The target is an ABM domain-containing protein from Bacteroidota.

Target sequence: MEKKVDTRGTVMAMATYKAKPGNEAALMQLVEKHLPALRELGLATDKTNYVAQAKDGTIIEVFEWTSTSAISAAHQHPAISAIWEKMILIGEFPPISTLAETQRPFPGFAMIG

Starting antibody Fv: VH: QVQLVESGGGVVQPGRSLRLSCAASGFSFRLMKMHWVRQAPGKGLEWVALISPTGSEKYYSDSVKGRFTISRDNSKNTLYLQLKSLRPDDTAVYYCVGLPLMVPDWIGYHWGQGTLVTVSS VL: DIQMTQSPSSLSASIGDRVTITCRASRHIGNALNWYQHKPGRAPKLLIYEATSLQAGVPSRFSGSGSGTDFTFTISSLQPEDFATYYCQQDYDSLMAFGGGTKVDIK

Co-folded model of the target and the binder:
Amino acid sequence: MEKKVDTRGTVMAMATYKAKPGNEAALMQLVEKHLPALRELGLATDKTNYVAQAKDGTIIEVFEWTSTSAISAAHQHPAISAIWEKMILIGEFPPISTLAETQRPFPGFAMIG
Amino acid sequence: QVQLVESGGGVVQPGRSLRLSCAASGFSFRLMKMHWVRQAPGKGLEWVALISPTGSEKYYSDSVKGRFTISRDNSKNTLYLQLKSLRPDDTAVYYCVGLPLMVPDWIGYHWGQGTLVTVSS
Amino acid sequence: DIQMTQSPSSLSASIGDRVTITCRASRHIGNALNWYQHKPGRAPKLLIYEATSLQAGVPSRFSGSGSGTDFTFTISSLQPEDFATYYCQQDYDSLMAFGGGTKVDIK
Repeated sequence: MEKKVDTRGTVMAMATYKAKPGNEAALMQLVEKHLPALRELGLATDKTNYVAQAKDGTIIEVFEWTSTSAISAAHQHPAISAIWEKMILIGEFPPISTLAETQRPFPGFAMIG
Repeated sequence: QVQLVESGGGVVQPGRSLRLSCAASGFSFRLMKMHWVRQAPGKGLEWVALISPTGSEKYYSDSVKGRFTISRDNSKNTLYLQLKSLRPDDTAVYYCVGLPLMVPDWIGYHWGQGTLVTVSS
Repeated sequence: DIQMTQSPSSLSASIGDRVTITCRASRHIGNALNWYQHKPGRAPKLLIYEATSLQAGVPSRFSGSGSGTDFTFTISSLQPEDFATYYCQQDYDSLMAFGGGTKVDIK
């Protein structure tokens, strides 16, 4: 019997944010604004999100987009793109696979929000 | 909707220079990693160059390194390719290609319709 | 640089035929392999991403398989609109290396 995944049209995001040296606090402030801005616009669901931090300081944000078209809308929305443009200036978005924790089968990360 | 429009192609003699432009609209250009890809007549697609969203990092294929310069002006939503020391084998349709950051892989690349560069005597 | 070797360079096929195209990477790229359809005068269209995943809106007759260095693209039953050139493209290091392409012509 083929296993079915429940796809309700929403999309889980697992975003990584790593500050450039000296920008750790500024990047954290932008991350803290990110999901509330998406929710205000109806682009992210109201479900509980998770914000955690890897040992190297990389921030991990897990949340749920309302749809695939919400992702495209966010990319075109001036309020969201302004946050992302600031993030690009002071931080990086490494693949999650580069984190040391992910080299083991059951990675764990410290919660920060 | 995302729109990328190339311009600046034409016929030039070997050894001369040409500048291609790509005008972007319908999205935040500053969030785009930008590429040039070319296709010579009767040949396949060849990646040419890449520029980061801020313009701080640039990469080139070996076939054009030292001769081509990629650049961007984020205030004008425009990507550029400066082609110097042109050779007949640089003859191709040149495509502007963009990849939005902060989106899943399956959103994919956005492509322009291309501009033709012909290098001949 | 990652080199992509695609074969065949061309093929002739009839409507309803099964078409198979292969692509080999010069190094291990995991599943970071896309397949595109390219018709003259149009931008390339993404069909398959992450080696095996079907892009939204793409008919199920298109499929991809493989990982690491060896990849296969299949059209299970060729349709009139499928006559085009197909490319593999590695997405491992952001440098968009393409295979040489496979032109699928009507027999």

Every structure and every verdict on binding here is computed rather than measured.

## Round 1: H:100

Relative to the parent sequence, H:Pro100Ser is predicted to leave complex formation unaffected. (H: and L: mark the binder's heavy and light chains, each numbered sequentially.) Serine frees the backbone of CDR-H3, but neither version docks convincingly, so there are no contacts to compare. The starting design remains the parent sequence.

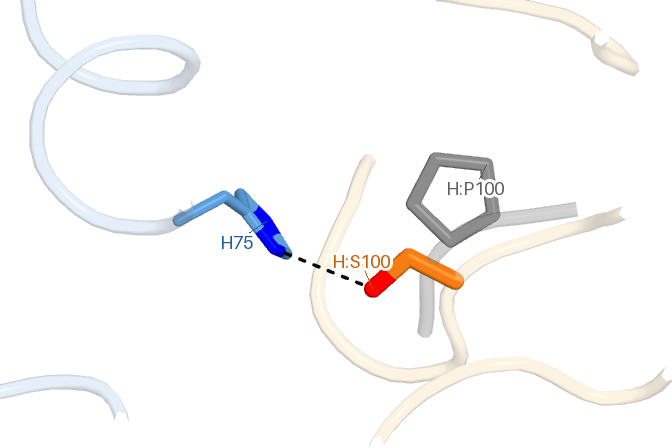
H:Pro100Ser near the target's His75, with the old side chain gray, the new one orange and target residues blue. Only one of the repeated predictions is pictured each time, with dashes for its possible hydrogen bonds; the text follows the consensus of the predictions, so the two can differ.

## Round 2: H:101

In the model, H:Leu101Phe renders the binder stickier toward the target. With leucine at this CDR-H3 position there is no reliable binding mode, whereas phenylalanine settles against the target's Trp84, Ile88 and Phe93. A broad, flat ring probably covers this hydrophobic patch better than a branched chain does, giving the loop an anchor. The mutation is carried forward.

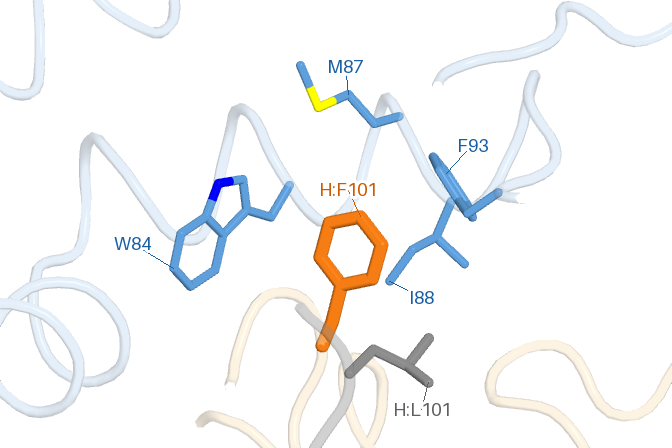
H:Leu101Phe with the target's Trp84, Met87, Ile88 and Phe93.

## Round 3: H:27 and L:49

The H:Phe27His + L:Tyr49Glu variant is no different from the parent sequence in predicted binding. In CDR-H1, the phenylalanine has no consistent partner, and histidine only grazes the target's His75 and Gln76. The framework residue L:Tyr49 brushes the target's Arg8, but glutamate forms no lasting contact, despite its complementary charge. Little is gained or lost, and neither mutation is kept.

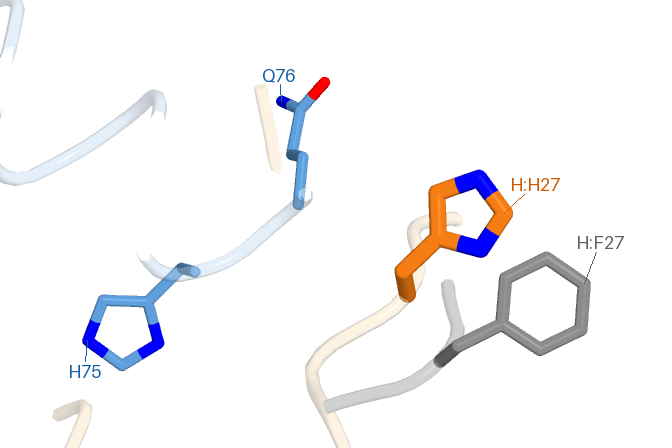
H:Phe27His with the target's His75 and Gln76.

## Round 4: H:30

With H:Arg30Lys included, the binder is expected to track the parent sequence closely. This CDR-H1 arginine rests against the target's Glu85; lysine does too, and adds a salt bridge. Exposed ion pairs often yield little because both charges must give up water, which may be the case here. Arginine stays.

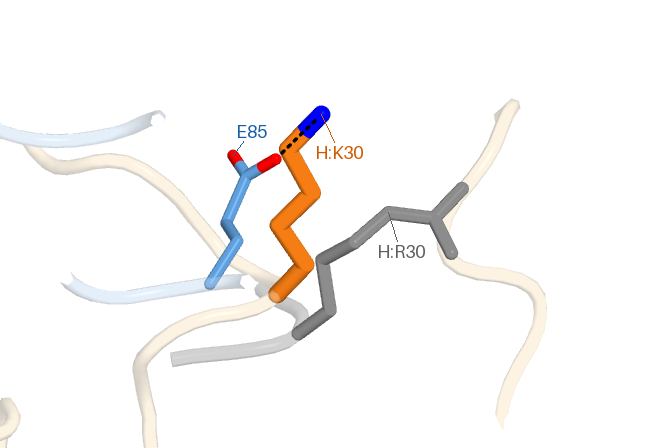
H:Arg30Lys with the target's Glu85.

## Round 5: H:28 and H:100

Next is the H:Ser28Pro + H:Pro100Ala variant, whose computed binding is on par with that of the parent sequence. At H:28 in CDR-H1, proline skims the target's His75 just as serine does. At H:100, alanine turns a glancing contact with His75 into closer packing, and H:Met102 picks up the target's His34. These additions are apparently too modest to matter, and the pair is dropped.

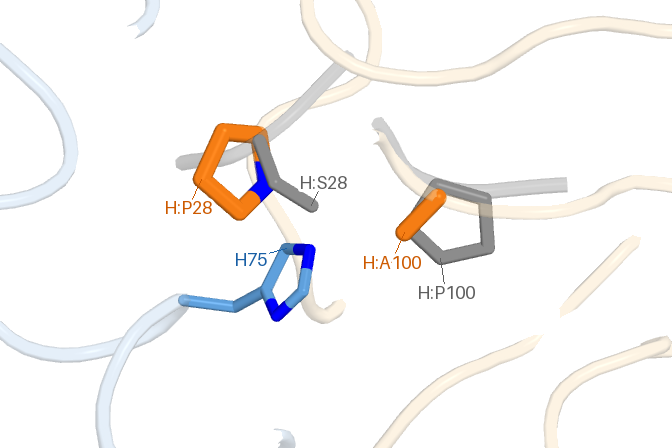
H:Ser28Pro + H:Pro100Ala with the target's His75.

## Round 6: H:101

Swap in H:Phe101Pro and the binder ends up far weaker in the prediction. The phenylalanine's packing against the target's Trp84, Ile88 and Phe93 disappears, along with any dependable docking. Proline has little reach, restricts the backbone and lacks an amide hydrogen. Since leucine also gives no settled complex, the missing aromatic ring is the simplest explanation. H:Phe101 is retained.

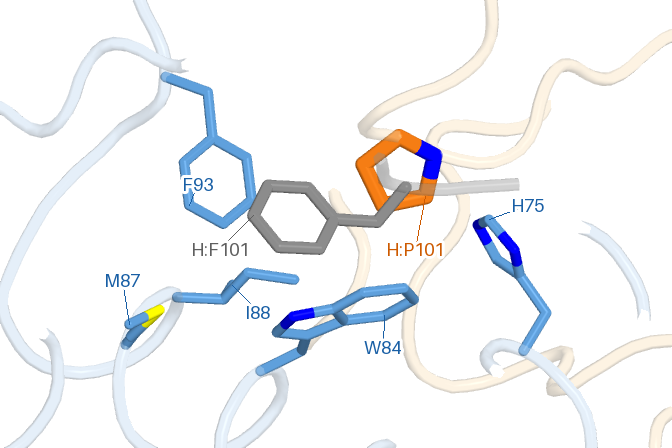
H:Phe101Pro with the target's His75, Trp84, Met87, Ile88 and Phe93.

## Round 7: H:27 and H:107

Relative to the parent sequence, H:Phe27Trp + H:Ile107Trp is predicted to favor complex formation. H:Trp27 lies against the target's Ser72, His75 and Gln76, where phenylalanine makes no steady contact. In CDR-H3, H:Trp107 packs on the target's Ile71, which isoleucine only brushes. The large indole rings plausibly span gaps to this helical surface, though their separate contributions are unknown. Both join the parent sequence.

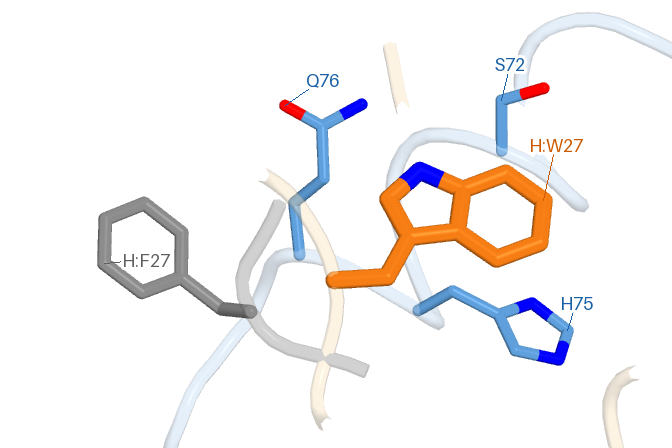
H:Phe27Trp with the target's Ser72, His75 and Gln76, the old binder laid onto the new pose.

## Round 8: H:102

H:Met102Phe makes the modelled binder stickier toward the target. Methionine at this CDR-H3 position already touches the target's Ala15, Tyr17 and Trp84. Phenylalanine keeps those partners and adds His34, Phe63 and Trp65. The pocket, formed from strands and helices, is rich in aromatic residues, and a rigid ring likely fills it better than a slim, flexible chain. The mutation is adopted.

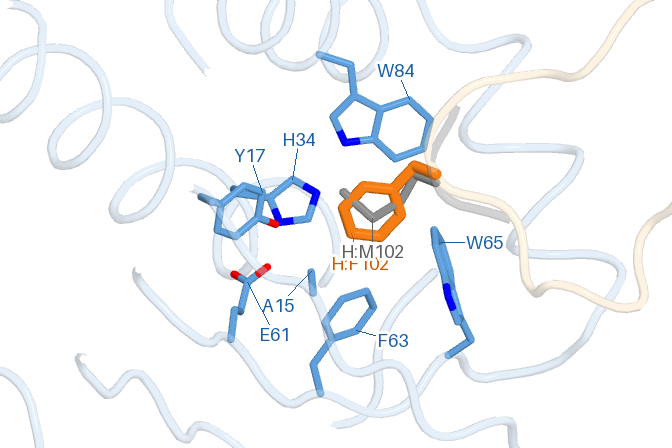
H:Met102Phe with the target's Ala15, Tyr17, His34, Glu61, Phe63, Trp65 and Trp84.

## Round 9: H:104

The H:Pro104Tyr variant is predicted to be a much weaker binder than the parent sequence. Like the CDR-H3 proline, tyrosine packs on the target's Ile71, and it also hydrogen-bonds to Trp65. However, the binder shifts. H:Phe101 loses the target's Trp84 and its backbone hydrogen bond to His75, and H:Phe102 loses Ala15.

H:Phe102 takes over the bond to His75 and gains Ile88, while H:Pro100 packs on His75, but this evidently does not compensate. Proline may hold the loop in the shape that seats both phenylalanines, so a new local bond can come at a cost to its neighbors. H:Pro104 stays.

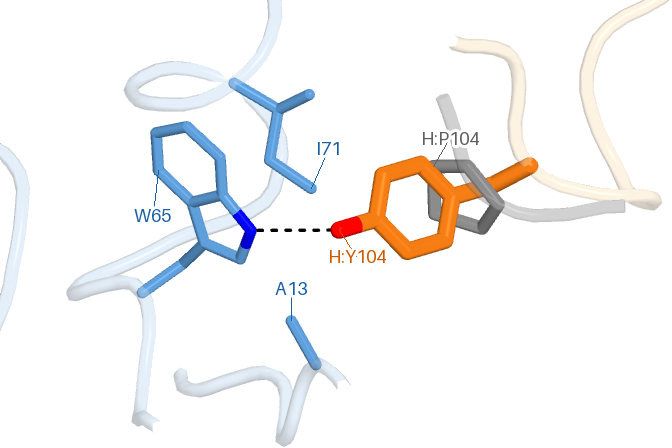
H:Pro104Tyr with the target's Ala13, Trp65 and Ile71.

## Round 10: H:30 and L:53

When H:Arg30Ser + L:Ser53Arg is included, the binder is expected to perform much like the parent sequence. H:Ser30 preserves arginine's contact with the target's Glu85 and adds a hydrogen bond to it. In CDR-L2, neither residue at L:53 engages the target steadily. Together with the lysine result, this suggests that H:30 accepts various polar side chains and need not be charged. Neither mutation is kept.

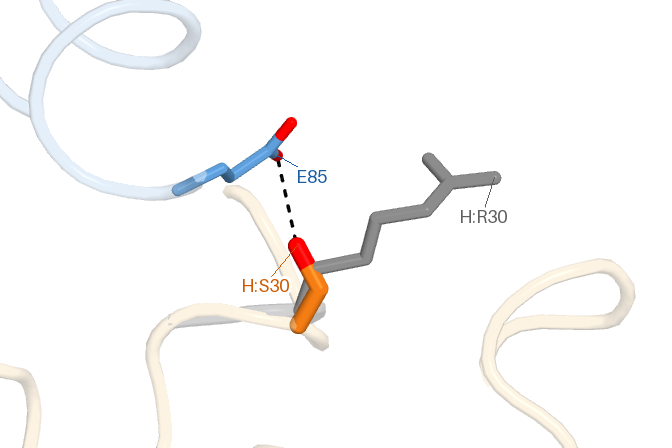
H:Arg30Ser with the target's Glu85.

## Round 11: H:28 and H:104

For the H:Ser28Ile + H:Pro104Ser variant, computed binding is far weaker than that of the parent sequence. H:Ser28, which now hydrogen-bonds to the target's Glu85, gives way to an isoleucine that merely grazes His75, Ser81 and Glu85. Serine at H:104 gives up proline's packing on Ile71. H:Trp27 also loses the target's Ser72, although H:Arg30 gains a salt bridge with Glu85.

Either mutation could be responsible, but the tyrosine result makes the loss of proline a reasonable suspect. Both are discarded.

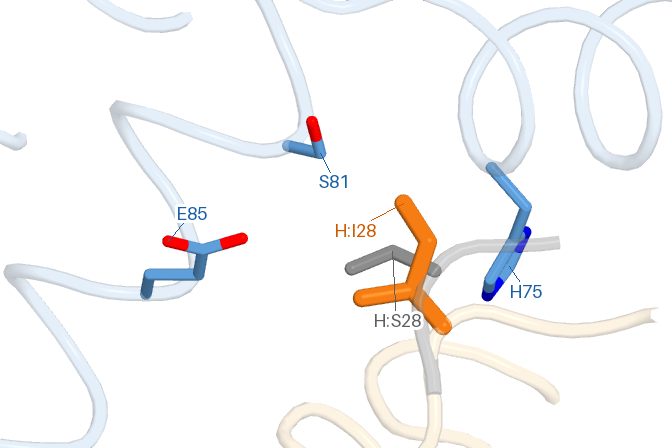
H:Ser28Ile with the target's His75, Ser81 and Glu85.

## Round 12: H:53 and H:102

Swap in H:Pro53Met + H:Phe102Tyr and the binder is predicted to bind much as the parent sequence does. In CDR-H2, methionine rests on the target's Ile88 just as proline does. H:Tyr102 keeps all of phenylalanine's pocket contacts and adds a hydrogen bond to the target's Tyr17. The ring seems to do the work, with the new bond perhaps only repaying the cost of burying a hydroxyl. The parent sequence is unchanged.

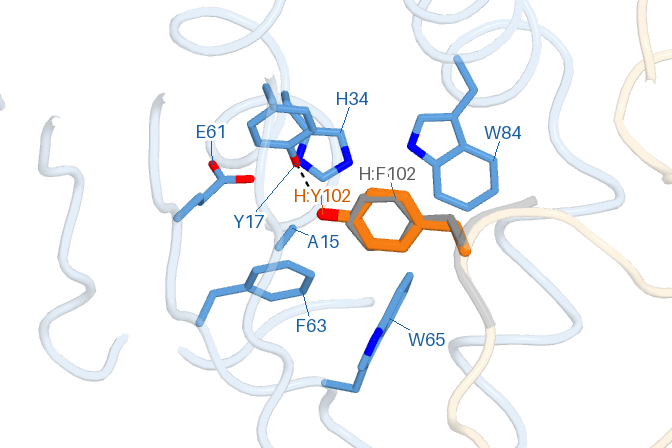
H:Phe102Tyr with the target's Ala15, Tyr17, His34, Glu61, Phe63, Trp65 and Trp84.

## Round 13: H:26 and H:103

Relative to the parent sequence, H:Gly26Tyr + H:Val103Asn is predicted to disfavor complex formation. In CDR-H1, glycine's light touch on the target's Gln76 is replaced by a hydrogen bond from tyrosine to the backbone of His75. In CDR-H3, valine skims the target's Ile71 and His75, and asparagine skims only His75. H:Leu31 gains packing on Ile88 and H:Trp107 on His75, while H:Trp27 loses Ser72.

These mixed changes do not clearly explain the decline. Losing glycine's flexibility or placing a polar group in a hydrophobic loop might contribute. The pair is set aside.

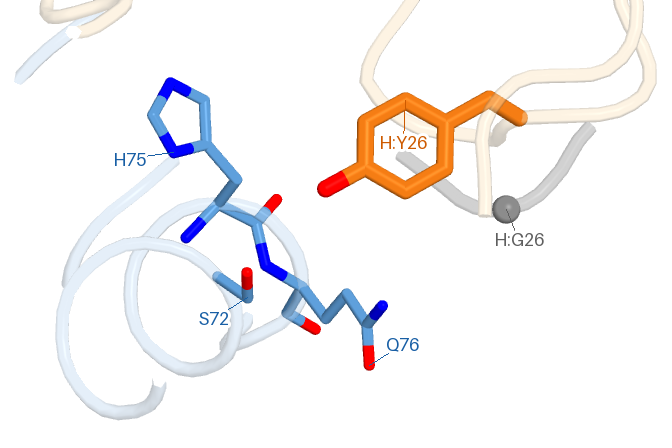
H:Gly26Tyr with the target's Ser72, His75 and Gln76.

## Round 14: H:28 and H:29

In the model, H:Ser28Phe + H:Phe29Leu renders the binder stickier toward the target. H:28 trades its hydrogen bond to the target's Glu85 for packing against His75, Gln76 and Ser81, and H:Arg30 forms a salt bridge with Glu85. Neither residue at H:29 makes steady target contact.

The new ring is a plausible source of the gain, since it covers a surface that isoleucine only grazes, but an indirect effect of H:Leu29 on the loop cannot be excluded. Both mutations are kept.

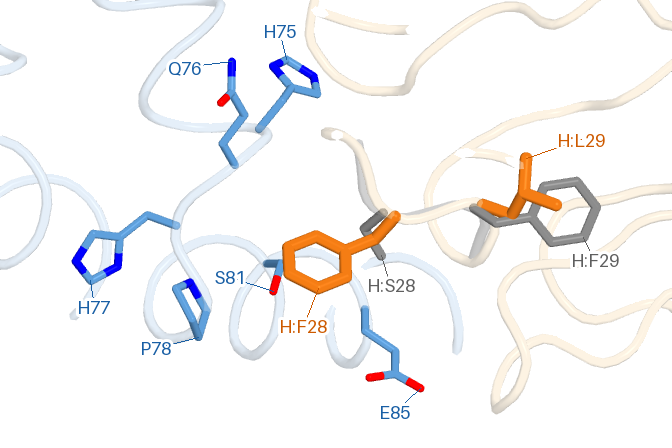
H:Ser28Phe + H:Phe29Leu with the target's His75, Gln76, His77, Pro78, Ser81 and Glu85.

## What the predictions favor

The best design overall carries H:Phe27Trp + H:Ser28Phe + H:Phe29Leu + H:Leu101Phe + H:Met102Phe + H:Ile107Trp. It has a confidently modelled interface and is predicted to bind far better than the starting design.

Final sequence: VH: QVQLVESGGGVVQPGRSLRLSCAASGWFLRLMKMHWVRQAPGKGLEWVALISPTGSEKYYSDSVKGRFTISRDNSKNTLYLQLKSLRPDDTAVYYCVGLPFFVPDWWGYHWGQGTLVTVSS VL: DIQMTQSPSSLSASIGDRVTITCRASRHIGNALNWYQHKPGRAPKLLIYEATSLQAGVPSRFSGSGSGTDFTFTISSLQPEDFATYYCQQDYDSLMAFGGGTKVDIK

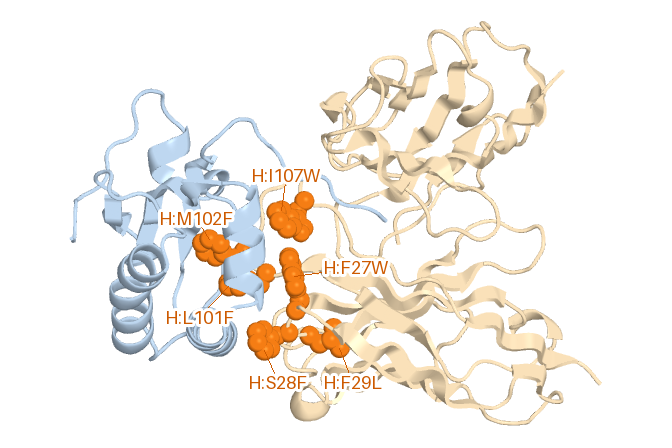
The whole final complex, with the target pale blue, the binder pale orange and side chains that differ from the start as orange spheres.

The predictions favor a heavy-chain interface built on aromatic packing. The clearest needs are in CDR-H3: phenylalanine at H:101 against the target's Trp84, Ile88 and Phe93, with a backbone hydrogen bond to His75, and phenylalanine, or possibly tyrosine, at H:102 in the pocket around Tyr17, Phe63 and Trp65. Proline is favored at H:104, beside the target's Ile71.

Large rings at H:27, H:28 and H:107 appear to suit the target's helical surface around Ile71, Ser72, His75 and Gln76, although each arrives with a second mutation. H:Trp106 on the target's Val11 and Thr68, and H:Leu31 on Ser81, Trp84 and Glu85, add packing but are never varied. There seems to be more freedom at H:30, for a polar partner to Glu85, and at H:53, for a nonpolar partner to Ile88.

The predictions argue against removing the ring at H:101, replacing H:Pro104 or combining H:Gly26Tyr with H:Val103Asn. They also give little reward for an extra hydrogen bond or salt bridge alone, particularly when it disturbs the aromatic anchors.